# Mutations in a nanobody designed against a Yersiniaceae nucleoside phosphorylase

The target is pyrimidine/purine nucleoside phosphorylase from Yersiniaceae.

Target sequence: MLKVNEYFAGKVKSIGFDSSSIGLTSVGVMEEGEYTFSSAQPEEMTVITGALKVLLPGAPDWQVFMPSEKFFVPGHSEFNLLYAVI

Starting nanobody, numbered sequentially along the chain: DVQLVESGGGLVQPGGSLRLSCAYSGSDFEVLSVDWYRQAPGKERELVAGIIFDMFGFADSTNYADSVKGRFTISRDSAKNTVYLQMNSLKPEDTAVYYCNARVSIRGGAYDYWGQGTQVTVSS

Here is the predicted structure of the unmutated complex.
Amino acid sequence: MLKVNEYFAGKVKSIGFDSSSIGLTSVGVMEEGEYTFSSAQPEEMTVITGALKVLLPGAPDWQVFMPSEKFFVPGHSEFNLLYAVI
Amino acid sequence: DVQLVESGGGLVQPGGSLRLSCAYSGSDFEVLSVDWYRQAPGKERELVAGIIFDMFGFADSTNYADSVKGRFTISRDSAKNTVYLQMNSLKPEDTAVYYCNARVSIRGGAYDYWGQGTQVTVSS
Repeated sequence: MLKVNEYFAGKVKSIGFDSSSIGLTSVGVMEEGEYTFSSAQPEEMTVITGALKVLLPGAPDWQVFMPSEKFFVPGHSEFNLLYAVI
Repeated sequence: DVQLVESGGGLVQPGGSLRLSCAYSGSDFEVLSVDWYRQAPGKERELVAGIIFDMFGFADSTNYADSVKGRFTISRDSAKNTVYLQMNSLKPEDTAVYYCNARVSIRGGAYDYWGQGTQVTVSS
């Protein structure tokens, strides 16, 4: 069953589902802008389009991730990101 | 603007139960986490329980002070914009004003908001 989430007055939307190959996952879209998210469980994030500039927990500086690149978010954390369309 | 309202406090006998609610409201924000604190007269405010909202569809993360583990349970109902603290097996030392603190995301930043508190009194 598809599950729709909406955050920040519709600026961020996601569809969650249970994939037979990778388990629980979601695909999200967001408008350009700056966000802070919370994550309770460890997660792998893959950038599909645009670029994400991310300040991960404990990191000394922001890192930039381009399409096809991945990053990991530890559980029990919050992180900042900036999304821009390239 | 973000508003927090605690409710559910009261007088209860030792061994009894109460459920506290922290209702949050406002526009253009998302809750990242909620903590429950308590403060007894003449004592420092102490963390009781916390919940971190998973915004990616997985299970939330919870944590508890040692003094309440196994007796208190923090949970949420996002459809009602409310976080709960279920308090079982209450003891006189649980007597305090209980406060919720919400960490929220607004316009790319994160900020803490506090409720005004609800009194819990455990007495025979």

All structures and binding effects described here, however plausible, are computed predictions rather than measurements.

## Step 1: M55F and R103F

Mutating the binder from M to F at position 55 and R to F at position 103 ranks worse than the starting design, which is the initial reference. In CDR2, M55 nestles against target Y7, F8, F37 and S38, while R103 in CDR3 forms a salt bridge with target E78. The mutant cannot be placed reliably, so this step cannot separate the two effects.

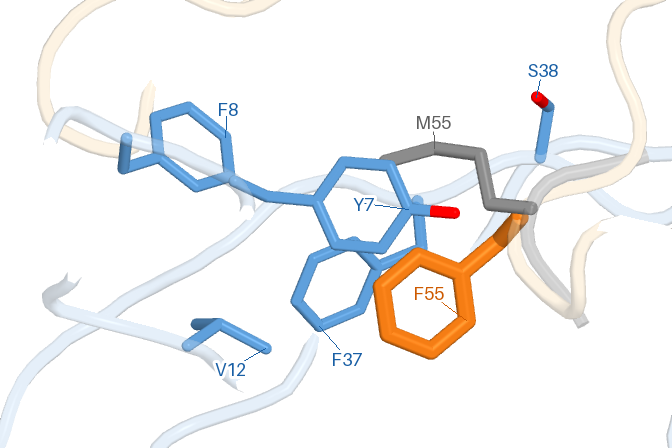
Binder M55F near target Y7, F8, F37 and S38, with the old side chain gray, the new one orange and target residues blue. Here and below, any dashes link polar atoms that lie close in one sampled model; the text counts only contacts that most of the models share.

## Step 2: L32V and F58W

With L to V at position 32 and F to W at position 58, predicted affinity is far lower. L32 in CDR1 lies against target T36, F37 and S38, and F58 in CDR2 against target L24, Q41 and E43. Valine may be too short or tryptophan too bulky, but no dependable structure emerges to test either idea.

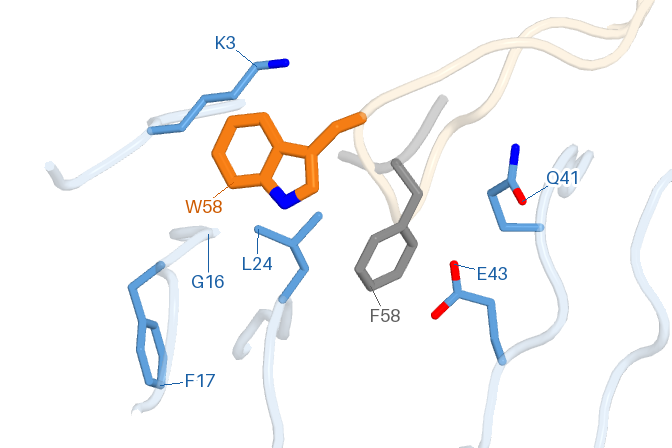
Binder F58W near target L24, Q41 and E43.

## Step 3: R103F

Alone, R to F at position 103 is inferior by the score. The ring still touches target E78 but cannot form the salt bridge, suggesting that charge matters here. Because this mutant can still be placed on the target, F55 probably contributes to the uncertain structure in step 1.

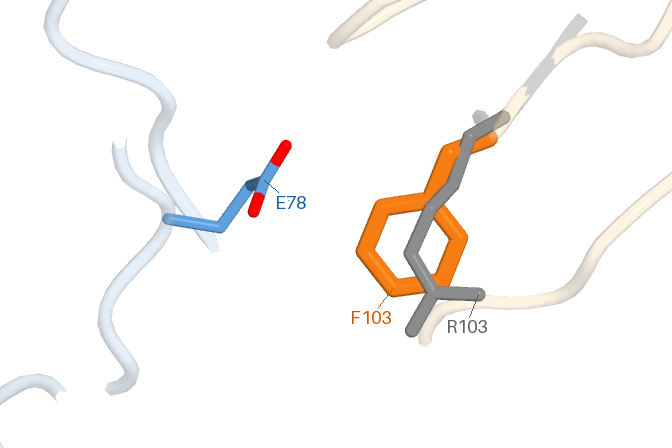
Binder R103F beside target E78.

## Step 4: I52S and S105G

Combining I to S at position 52 (CDR2) with S to G at position 105 (CDR3) ranks worse. S52 only grazes target A40 and H76, where isoleucine packs. G105 gives up packing against target F8 and T36 and a hydrogen bond to the T36 backbone. Either truncation could explain the decline, despite new contacts elsewhere.

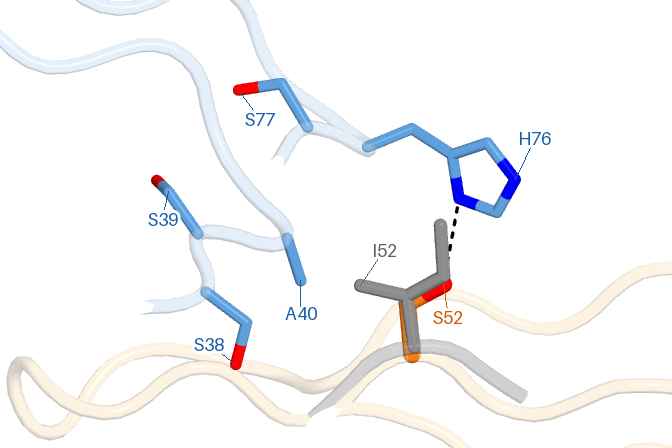
Binder I52S near target A40 and H76.

## Step 5: L32H and M55L

The design with L to H at position 32 and M to L at position 55 is far inferior by the score. Both original side chains meet target F37 and S38. Histidine adds polarity and leucine adds branching, either of which might disturb this patch, although the mutant's binding mode is unresolved.

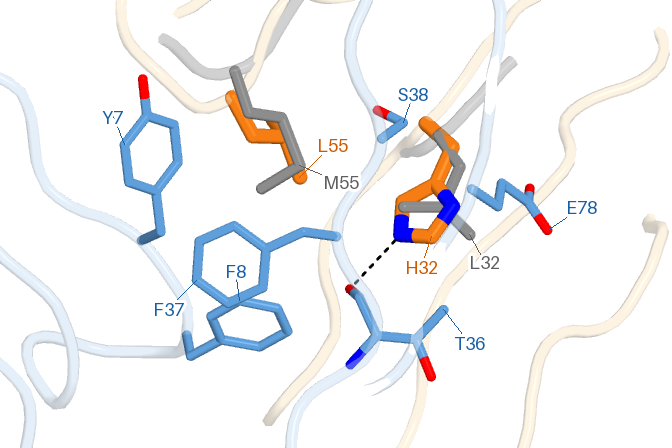
Binder L32H and M55L near target Y7, F8, F37 and S38.

## Step 6: D28N and G108Y

Predicted affinity is about the same after D to N at position 28 and G to Y at position 108. In CDR1, either residue 28 merely brushes target A9. In CDR3, Y108 trades a backbone hydrogen bond to target T36 for packing against E34, Y35 and N80. Binder R107 gains contacts while L32, M55 and S105 lose some, so the changes may cancel. The reference stands.

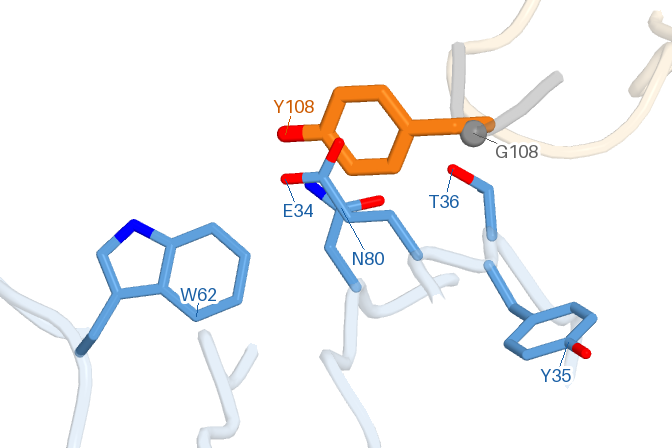
Binder G108Y near target E34, Y35 and N80.

## Step 7: M55I and A110S

Introducing M to I at position 55 and A to S at position 110 lowers predicted affinity. A110 in CDR3 scarcely reaches target T36 and E78, whereas M55 is closely engaged. Branched isoleucine is therefore the likelier cause, but it is not tested alone and the modelled complex is unreliable.

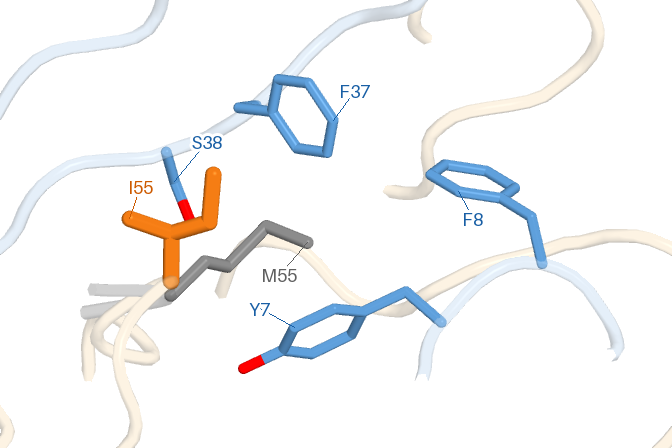
Binder M55I near target Y7, F8, F37 and S38.

## Step 8: I52F and F53Y

Together, I to F at position 52 and F to Y at position 53 rank better, and both enter the reference. F52 keeps the contacts with target A40 and H76 and adds S38, S39 and S77. Residue 53 retains its backbone hydrogen bond to target S38. The broader coverage of F52 offers a plausible explanation, though the two CDR2 mutations are not separated.

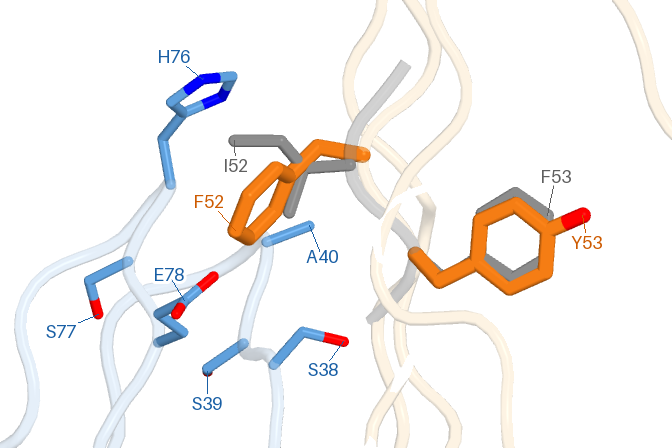
Binder I52F and F53Y near target S38, S39, A40, H76 and S77.

## Step 9: G57T

The single mutation G to T at position 57 is superior by the score and is carried forward. Glycine at this CDR2 site hardly contacts target N5, whereas threonine packs against target L24 and E43 and hydrogen-bonds to E43. Its methyl and hydroxyl groups appear to suit this mixed surface. Binder F58 also shifts from target L24, Q41 and E43 to K3 and N5, and binder A59 gains packing against Q41.

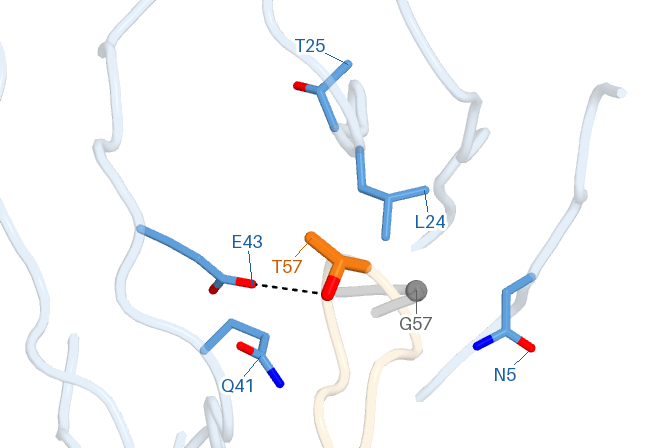
Binder G57T near target N5, L24 and E43.

## Step 10: L32T and M55W

Pairing L to T at position 32 with M to W at position 55 ranks far worse. No trustworthy complex is obtained. Threonine offers less nonpolar surface to target F37, and tryptophan may crowd the space beside target Y7 and F8 that flexible methionine occupies.

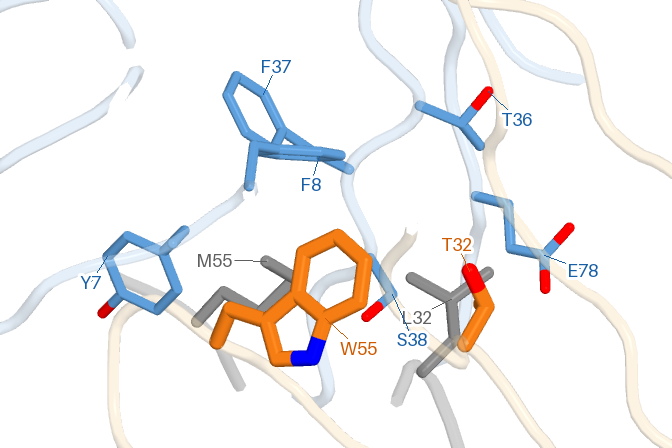
Binder M55W and L32T near target Y7, F8, F37 and S38.

## Step 11: F52A and G109S

Predicted affinity is lower with F to A at position 52 and G to S at position 109. Alanine loses the ring's packing, leaving only a faint contact with target A40. Residue 109 in CDR3 stays at the fringe of target T36, so the missing ring is the more probable cause.

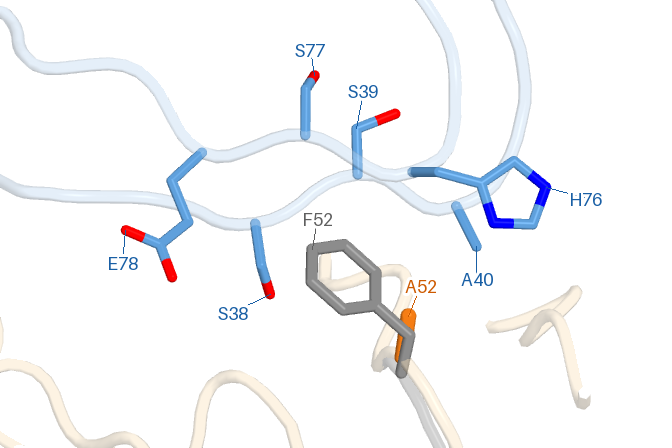
Binder F52A near target S38, S39, A40, H76 and S77.

## Step 12: F56L and T57M

Changing F to L at position 56 and T to M at position 57 gives far lower predicted affinity. In CDR2, L56 still meets target E43, M45 and F79 but loses F37, S39 and a backbone hydrogen bond to S26. M57 reaches target T25 but forfeits the hydrogen bond to E43. Both the lost ring and the lost hydroxyl may contribute.

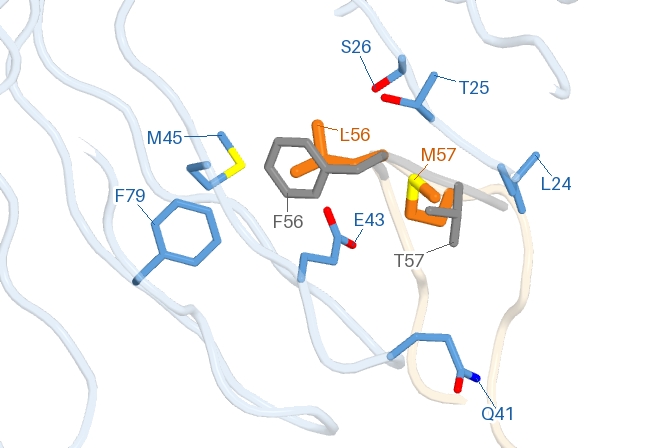
Binder F56L and T57M near target L24, S26, E43, M45 and F79.

## Step 13: S105P

By itself, S to P at position 105 is far inferior by the score. Serine rests against target F8 and T36 and hydrogen-bonds to the T36 backbone. Proline cannot donate a hydrogen bond and may distort CDR3, though the predicted complex is too uncertain to show this.

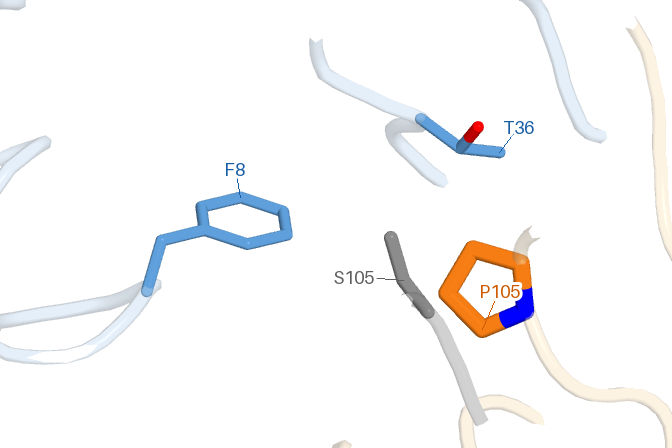
Binder S105P near target F8 and T36.

## Step 14: L32I and A59V

The ranking is essentially unchanged by L to I at position 32 and A to V at position 59, and neither is kept. I32 retains packing against target S38 and E78 but not T36 or F37, while V59 in CDR2 preserves the contacts with target Q41. Binder residues 32, 56 and 57 each lose a hydrogen bond, so the contacts do not explain the tie.

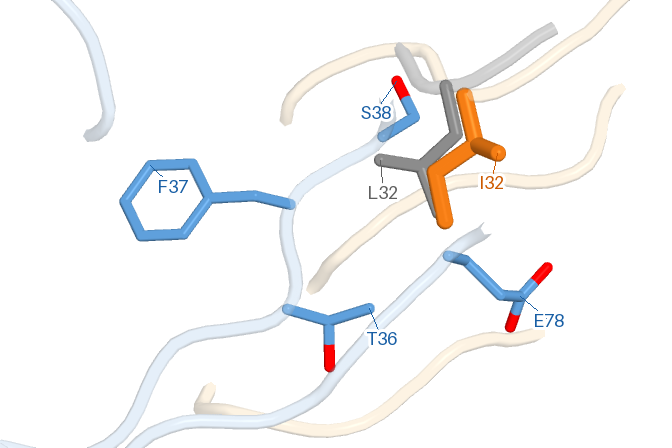
Binder L32I near target T36, F37, S38 and E78.

## Step 15: S105T and G108L

With S to T at position 105 and G to L at position 108, predicted affinity is higher, and this design becomes the reference. T105 keeps the packing against target F8 and T36 and hydrogen-bonds to T36. L108 exchanges a backbone hydrogen bond to T36 for contact with target E34, W62 and N80. Binder R107 gains a salt bridge to E34 and backbone hydrogen bonds to T36. This fuller CDR3 engagement seems to outweigh losses at binder L32 and R103, but neither mutation can be credited alone.

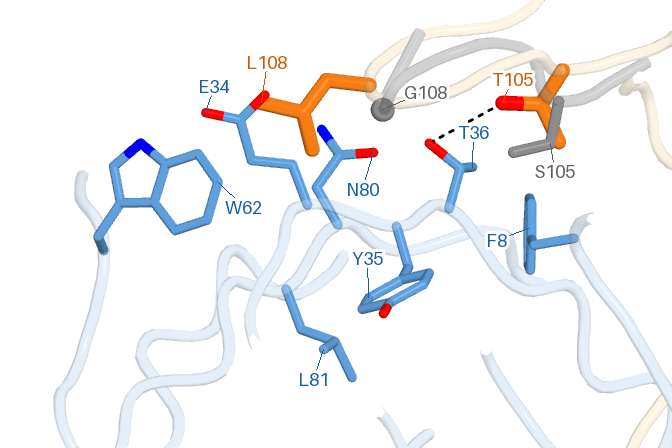
Binder G108L and S105T near target F8, E34, T36, W62 and N80.

## Step 16: I106V and G109F

The CDR3 pair I to V at position 106 and G to F at position 109 ranks about level with the reference and is not adopted. V106 loses a marginal contact with target F8. F109 gives up a backbone hydrogen bond to target T36 and only skims that residue. Neither side chain appears to offer much to the interface.

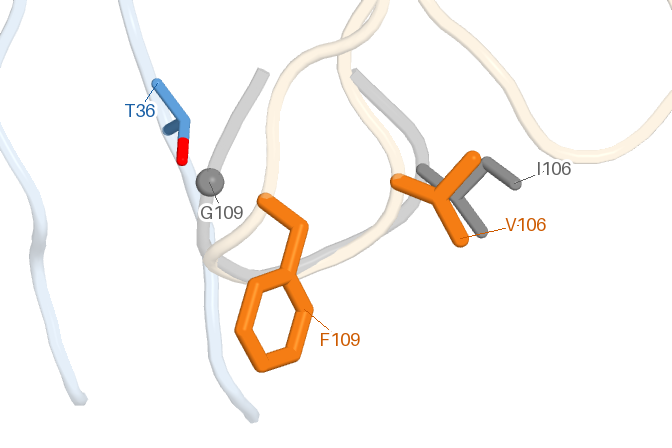
Binder G109F and I106V near target T36.

## Step 17: F52M and Y111E

Mutating F to M at position 52 and Y to E at position 111 ranks worse. Methionine holds target A40, H76 and S77 but loses S38 and S39. Residue 111 in CDR3 has no persistent target contact in either form, which points to the lost ring at 52 without excluding an indirect effect of E111.

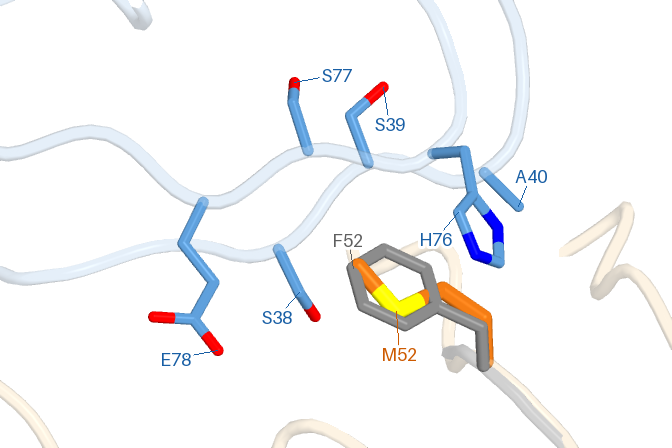
Binder F52M near target S38, S39, A40, H76 and S77.

## The final design and what the predictions favor

The best design is that of step 15, carrying F52, Y53, T57, T105 and L108. It ranks far better than the start, and its interface is modelled with confidence.

Final sequence: DVQLVESGGGLVQPGGSLRLSCAYSGSDFEVLSVDWYRQAPGKERELVAGIFYDMFTFADSTNYADSVKGRFTISRDSAKNTVYLQMNSLKPEDTAVYYCNARVTIRLGAYDYWGQGTQVTVSS

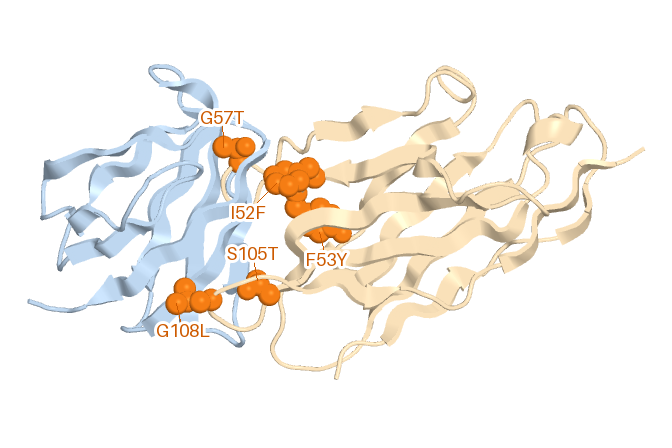
The final complex, with the target pale blue, the binder pale orange and side chains that differ from the start as orange spheres.

The predictions favor an interface centered on CDR2. It places an aromatic ring at 52 across target S38 to A40, H76 and S77, flexible methionine at 55 against target Y7, F8 and F37, and phenylalanine at 56 against target F37, M45 and F79. Threonine at 57 supplies both packing and a hydrogen bond to target E43.

Around this core, the predictions favor leucine at binder position 32, with isoleucine apparently tolerated, and arginines at 103 and 107 opposite target E78 and E34. They also favor threonine at 105 beside target T36, combined with leucine at 108 reaching target W62.

Proline at 105 and phenylalanine at 103 each lower predicted affinity alone and are best avoided. Replacing M55, removing the ring at 52 or 56, or making residue 32 smaller or polar is also disfavored, although that evidence comes only from paired mutations.